Reading the interface of a minibinder against HypA

The target is HypA from a Candidatus Lokiarchaeota archaeon, a nickel metallochaperone involved in hydrogenase maturation. The site combines one face of its N-terminal helix with the edge of a strand near its C-terminus.

Target sequence: MHEFSLVNQIFRTCLEVARKNNAKSISEVNLEIGDFALIVEIYAQQAFDTLKKGTIAENAVLNIKRTPGVLHCNSCQQKSEIWFDKEKEKAASEGRLEEYEQYEKAITEESLLKGNPNLGRNLFHCRKCDSSDTNLIKGKGVLIKNIRL

The 93-residue starting binder: MKELKLHKEATETLENEDGNDRLMRAAAFKSDDGTEIPVIVEDLDNPEDTRGYRLHVSEDGNTMLYRVDGDEIIVLRVRLAGEPPSEVDRLAN

Computed backbone of the complex, before any changes:
């Protein structure tokens, strides 16, 4: 269950930093999750709720904001914000759904923070020139925005 | 009287929350008696902000660049163990 492993790593790091700064409690942890990380939000919440028990974060709220992927086109140098469901819907209408299902499998097997830089390469099409010579340069990972004490 | 001496430094470009890259300089200092000083990270693209950032390495090997602002910890970056360390991360060793 990759959501639990991810949230555990994040939570333990947050606890260490909070304790290092003499926090008596954590009230919020605010995350931004890349839309192409394919994190199931309810599973991430459940993991957080389990992990926080018996810690200074016992009463904390985990807030999650989804962020778009950023696609860089090597042919025309355009950067575009993309959303996974929209790209998958387009791919389905064009008979390319199998490549997207391969991405879904790969992303659940990889580290979700900064993952494999080649994951999503040459998969999504440039919105300006329709080239497939592209990199997905953002949106595969999780960012911590802030921790409220 | 103790003097602080620059021990190590590294520079890297760091993406931030608003999408603008920042050029960050990390420096580690030691006093004459070998006392460790926490790694200080400066935003070279915003020199008027004299508040430093801190680099934390977790027990699991994750790194976090952050700043404390009152009752808030503002996080600039987290890197999980297993990802290649940046030049800034290497200062914590």
């Amino acid at each position: 269950m990759h959501e639990f492993s991810l949230v555990n790593q994040i939570f333990r790091t947050c606890l260490e930093v909070a304790r290092k700064n003499n926090a008596k409690s954590i009230s919020e942890v605010n995350l931004e999750i890349g839309d192409f990380a394919l994190i199931v939000e309810i599973y991430a919440q459940q993991a957080f709720d389990t992990l926080k028990k018996g810690t200074i974060a016992e009463n904390a709220v985990l807030n999650i904001k989804r962020t778009p992927g950023v696609l860089h086109c090597n042919s025309c140098q355009q950067k575009s914000e993309i959303w996974f469901d929209k790209e998958k819907e387009k791919a389905a209408s064009e008979g390319r759904l199998e490549e997207y299902e391969q991405y879904e499998k790969a992303i659940t097997e990889e580290s979700l923070l900064k993952g494999n830089p080649n994951l999503g390469r040459n998969l999504f099409h440039c919105r300006k020139c329709d080239s497939s010579d592209t990199n997905l340069i953002k949106g595969k990972g999780v960012l911590i925005k802030n921790i409220r004490l | 009287m103790k003097e602080l001496k620059l021990h190590k430094e590294a520079t890297e470009t760091l993406e931030n929350e608003d999408g603008n890259d920042r050029l960050m300089r990390a420096a580690a200092f030691k006093s004459d008696d070998g006392t460790e000083i926490p790694v200080i990270v400066e935003d070279l693209d915003n020199p008027e902000d004299t508040r430093g950032y801190r680099l934390h390495v977790s027990e699991d090997g994750n790194t976090m660049l952050y700043r404390v602002d009152g009752d808030e910890i503002i996080v600039l970056r987290v890197r999980l163990a297993g990802e290649p360390p940046s030049e800034v991360d290497r200062l914590a060793n």

All structures and binding effects here are computed, and none has been measured experimentally.

At the start, binder strand 6 pairs with the target strand, with I73 and V75 making backbone hydrogen bonds to target I147 and K145. Binder H56, M64 and Y66 lie against the helix around target V17. Each design is made from, and compared with, the best binder so far, called the template. Substitutions are always in the binder, and target residues are marked as such.

The first design is E15T/L80A, and its predicted effect is strongly negative. Loop residue L80 reaches target Q9 and L113, whereas the shorter alanine keeps only the latter. On strand 1, threonine gives up the faint contact of E15 with target K138. Either shortening could be responsible.

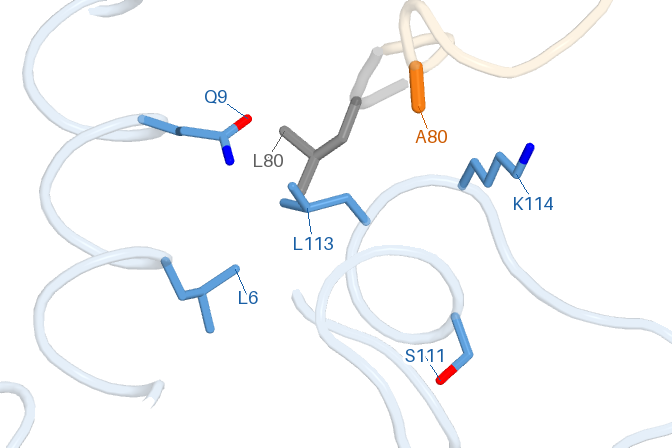
L80A with target L6, Q9, L113 and K114, showing the old side chain in gray, the new one in orange and target residues in blue. Throughout, dashed lines are the polar contacts of just the one model drawn; a bond that most other predictions lack is treated as absent in the text.

I73V/L80V has a negative predicted effect. Valine at 73 preserves the strand pairing but no longer reaches target V17 and A18 on the helix, and valine at 80 loses target Q9. Both positions stay hydrophobic, which suggests that side-chain reach matters too.

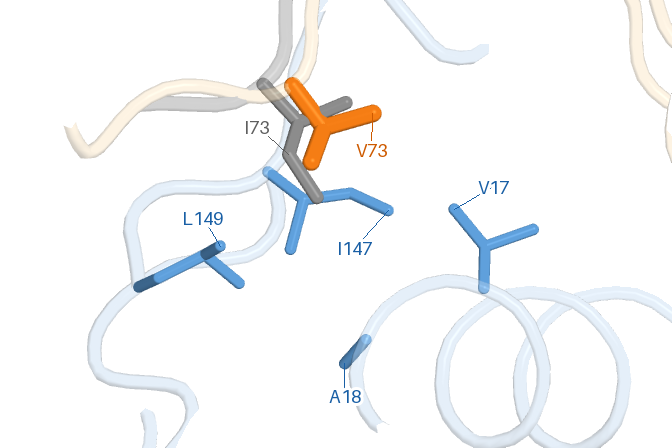
I73V among target V17, A18, I147 and L149.

For M64F/E83D, the prediction is strongly negative. On strand 5, the flexible M64 rests against target T13 and V17, while the rigid ring keeps only the threonine contact. Shortening loop residue E83 removes its contacts with target L113 and K114. Strand 6 also loses some packing, so the damage may extend beyond the substituted positions.

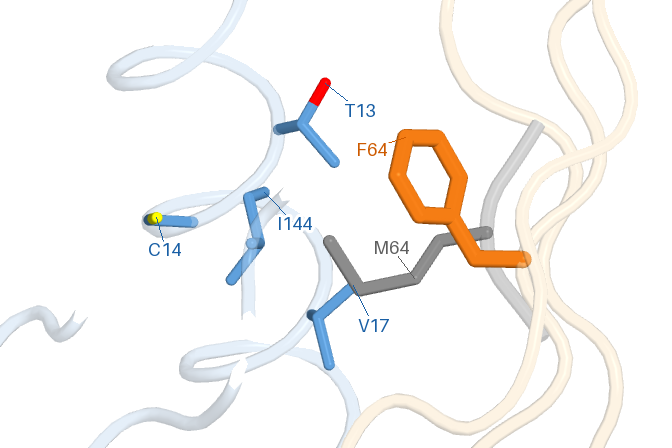
M64F beside target T13, C14, V17 and I144.

With L4F/N62S, the predicted effect is positive. Loop position 4 has no stable target contact with either side chain. On strand 5, N62 hydrogen bonds to target T13, while serine only grazes target Q9 and T13, and the salt bridge from binder D60 to target R12 also disappears. These contacts do not explain the gain. Both substitutions enter the template.

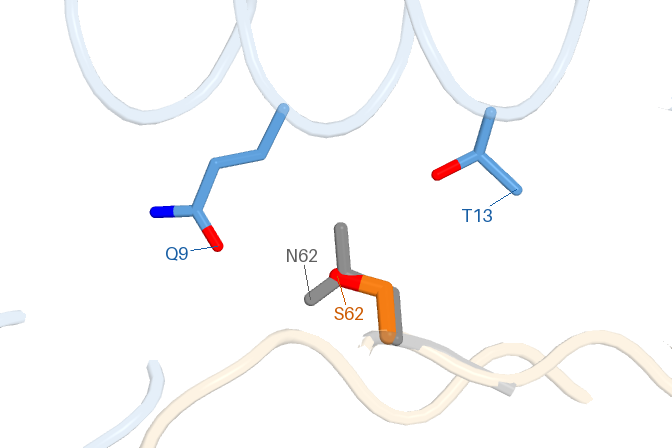
N62S near target Q9 and T13.

E15V/E83V comes out strongly negative in the prediction. In the new template, E15 forms a salt bridge with target K138, which valine cannot make. Position 83 touches target L113 before and after, so the missing charge is the likelier cause, although the pair does not isolate it.

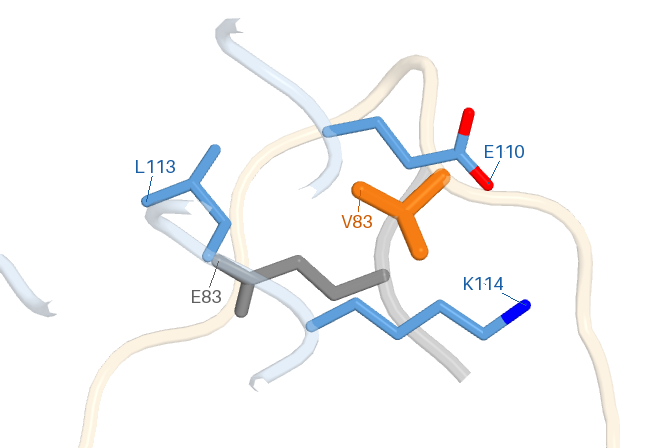
E83V with target E110, L113 and K114.

The predicted effect of I74Q/V75H is strongly negative. In the template, I74 only brushes target K145 and N146, while V75 pairs with the target strand and sits against target I144. The new binder cannot be placed reliably, so its contacts are unknown. Two more polar side chains may unsettle strand 6 or its fit to the target.

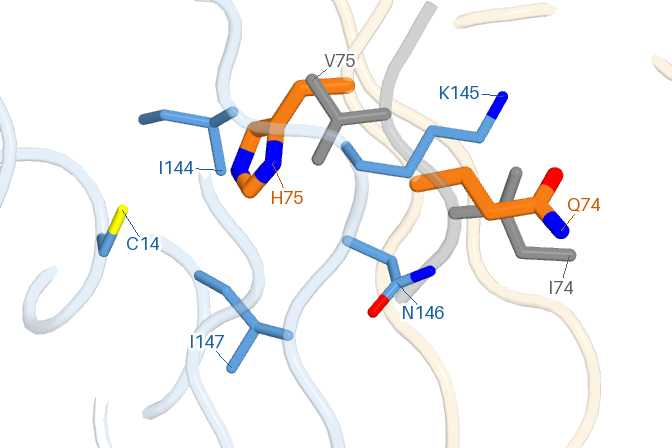
I74Q/V75H alongside target C14 and I144 through I147.

E15Y/I74V gives a negative predicted effect. Position 74 remains marginal to the interface, while tyrosine at 15 reduces the salt bridge with target K138 to a glancing touch. A neutral ring is probably a poor stand-in for a carboxylate facing lysine.

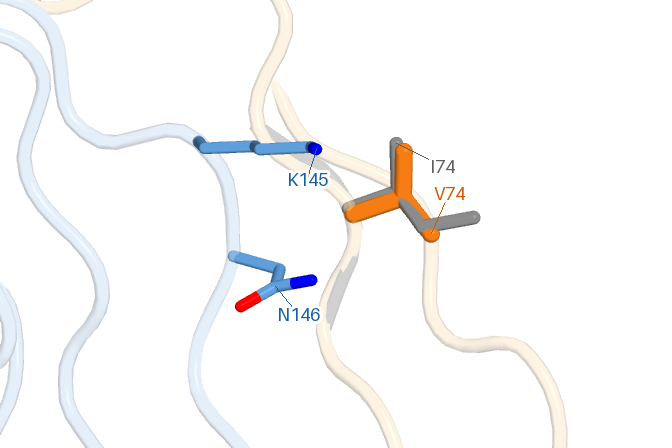
I74V next to target K145 and N146.

For M64S/V75Y, the computed effect is negative. Tyrosine keeps the backbone hydrogen bond and spreads its packing from target I144 alone to the whole stretch through I147. Serine, however, hardly reaches target T13 and V17, and binder H56 and L80 each lose a helix contact. Extra contact with the strand apparently fails to offset a looser fit on the helix.

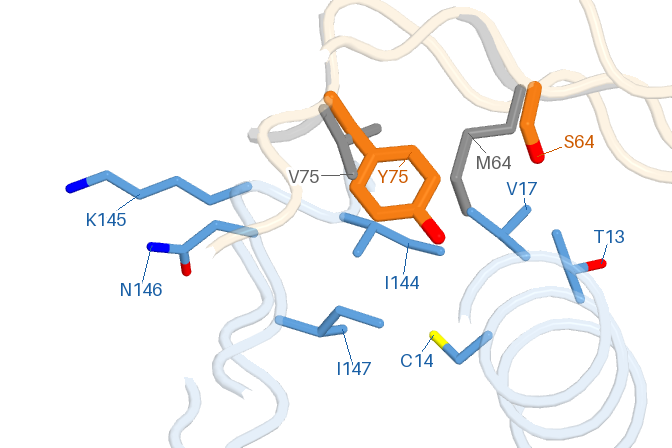
M64S/V75Y with target T13, V17 and I144 through I147.

E15Q/M64Q is predicted to be strongly negative. Glutamine at 15 has nearly the shape of glutamate but no charge, and the bridge to target K138 vanishes. At 64 it retains target T13 but loses target V17, a nonpolar partner better suited to methionine. The binder also docks differently, making blame hard to assign.

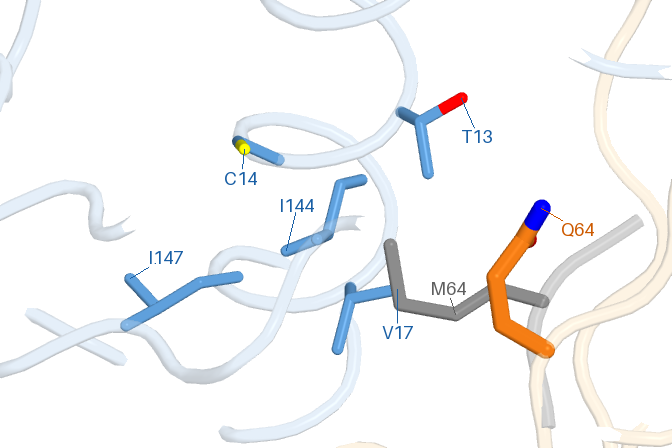
M64Q among target T13, C14, V17, I144 and I147.

On its own, E59D has a negative predicted effect. Either acid at this loop position makes a backbone hydrogen bond to target E16 and holds a like charge near it. Binder E17 even gains contact with target L143, so the contacts leave the decline unexplained.

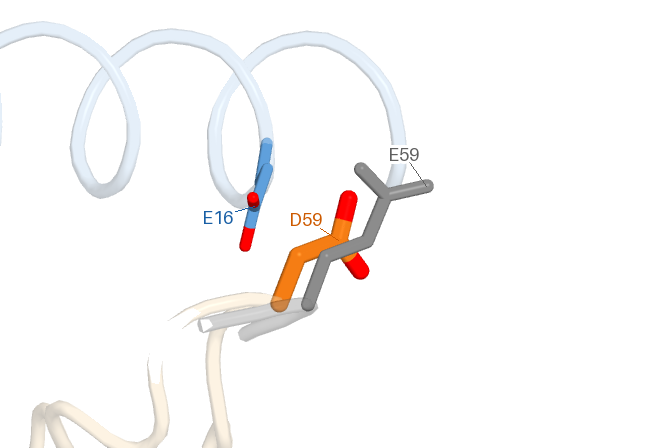
E59D beside target E16.

The prediction for D60F/S62G is negative. Loop residue D60 only skims target Q9, whereas phenylalanine lies against target Q9 and R12. Glycine loses the light contacts of S62, though new polar contacts appear elsewhere. Glycine's flexibility may cost strand 5 more than these additions return.

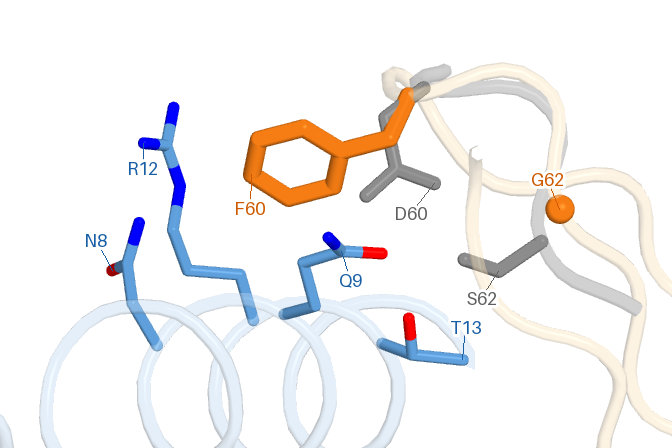
D60F/S62G with target N8, Q9, R12 and T13.

P38T produces a strongly negative predicted effect. Neither residue at this strand 3 position has a lasting target contact, yet binder E15 loses its bridge to target K138 and binder E59 its hydrogen bond to target E16. Proline restricts the backbone and may help hold a shape that positions those residues.

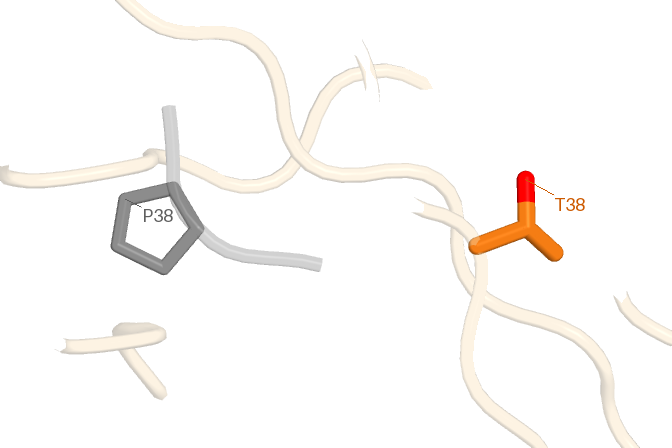
P38T with the old binder overlaid on the new pose, and no target residue close enough to draw.

With E17Y/G82K, the modelled effect is negative. Both loop positions gain packing: tyrosine meets target L143 where glutamate has no steady partner, and lysine reaches target L112 where glycine only grazes target L113 and K114. The added contacts do not account for the result, though replacing a glycine can strain a loop.

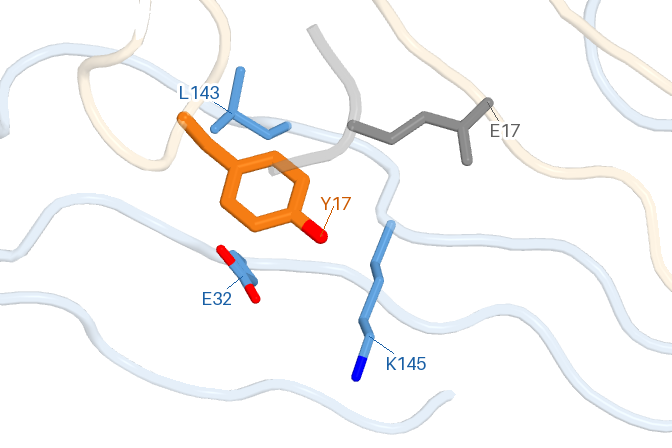
E17Y near target E32, L143 and K145, with the old binder overlaid on the new pose.

E59S has a negative effect in the prediction. Serine keeps the backbone hydrogen bond to target E16, adds one through its side chain and removes the like-charge pairing. Away from this loop, however, binder E15 loses its bridge to target K138, which may outweigh the local relief.

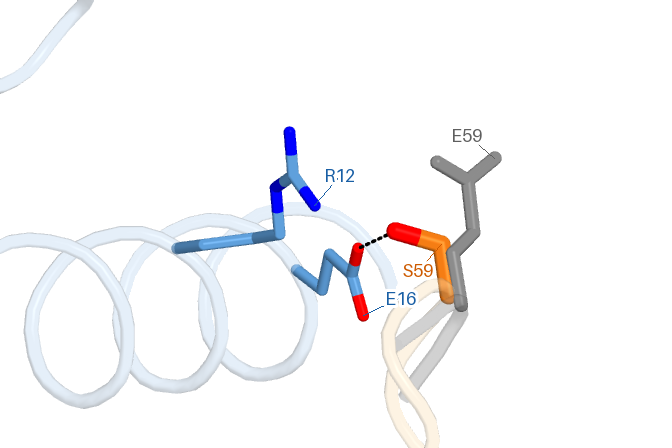
E59S with target R12 and E16.

For E36D, the predicted effect is positive. On strand 3, glutamate has no stable target contact, but the shorter aspartate settles against the oppositely charged target K20. Binder D21 also gains a salt bridge to target K138, while binder E15 comes near the like charge of target E32. A small shift in seating could explain the net gain. D36 joins the template.

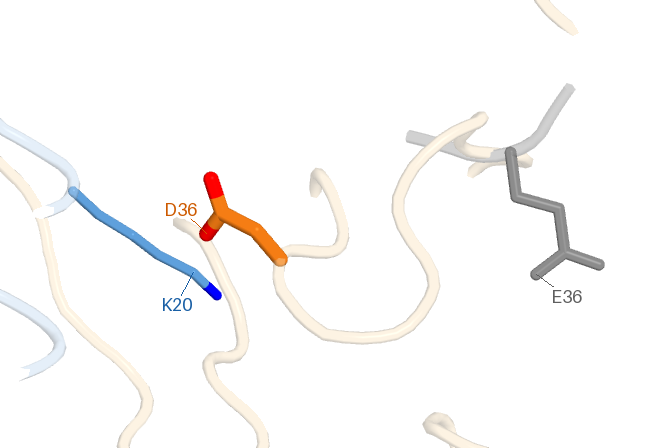
E36D beside target K20, with the old binder overlaid on the new pose.

E15D/D36Y has a strongly negative predicted effect. Tyrosine loses the contact with target K20. Aspartate at 15 leaves target K138 and only brushes target K79, and the bridge from binder D21 goes as well. Charge without enough reach may be insufficient at 15, but the two substitutions cannot be separated.

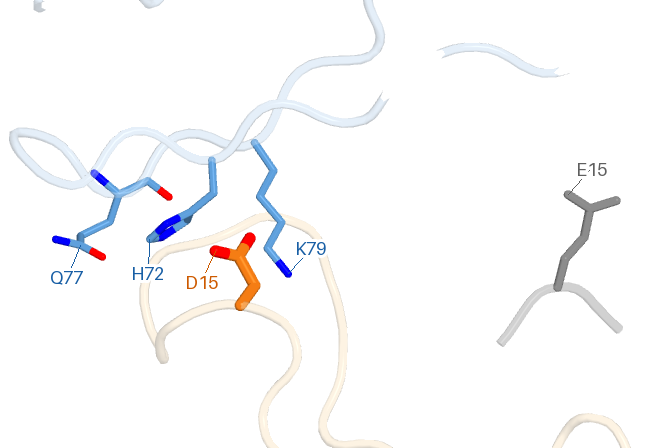
E15D with target H72, Q77 and K79, the old binder overlaid on the new pose.

The best design overall is L4F/N62S/E36D. Its predicted effect relative to the start is strongly positive, and its interface is modelled with confidence.

Final sequence: MKEFKLHKEATETLENEDGNDRLMRAAAFKSDDGTDIPVIVEDLDNPEDTRGYRLHVSEDGSTMLYRVDGDEIIVLRVRLAGEPPSEVDRLAN

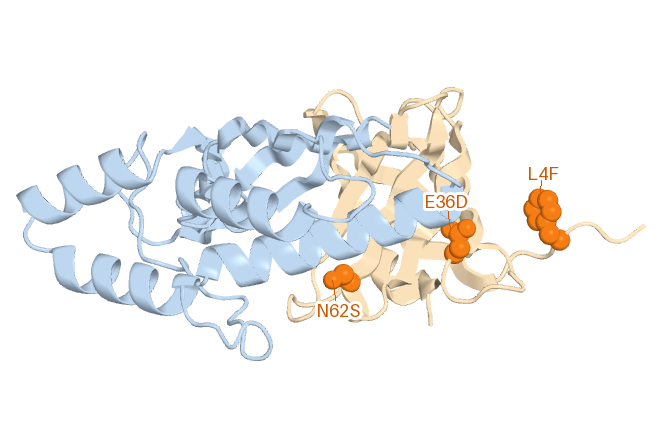
The final complex, with the target pale blue, the binder pale orange and the L4F/N62S/E36D side chains as orange spheres.

The predictions favor a binder that pairs with the target's strand edge while covering the adjacent helix. Binder D71, I73 and V75 supply the backbone hydrogen bonds, with aliphatic side chains at 73, 75 and 78 for packing and E72 bridging to target R148. Against the helix, H56 and Y66 combine ring packing with hydrogen bonds. Methionine at 64, isoleucine at 73 and leucine at 80 appear to provide suitable nonpolar reach, though their replacements all come in paired substitutions.

Around that core, the predictions favor acids of the appropriate length facing target lysines: binder E15 and D21 toward target K138, and binder D36 toward target K20. They also favor keeping binder P38 and E59. They argue against trimming the hydrophobic contacts, making the middle of strand 6 polar, or neutralizing or shortening E15. Adding aromatic bulk simply to touch more of the target is also unsupported, since the designs that gain contacts this way all fall behind their template.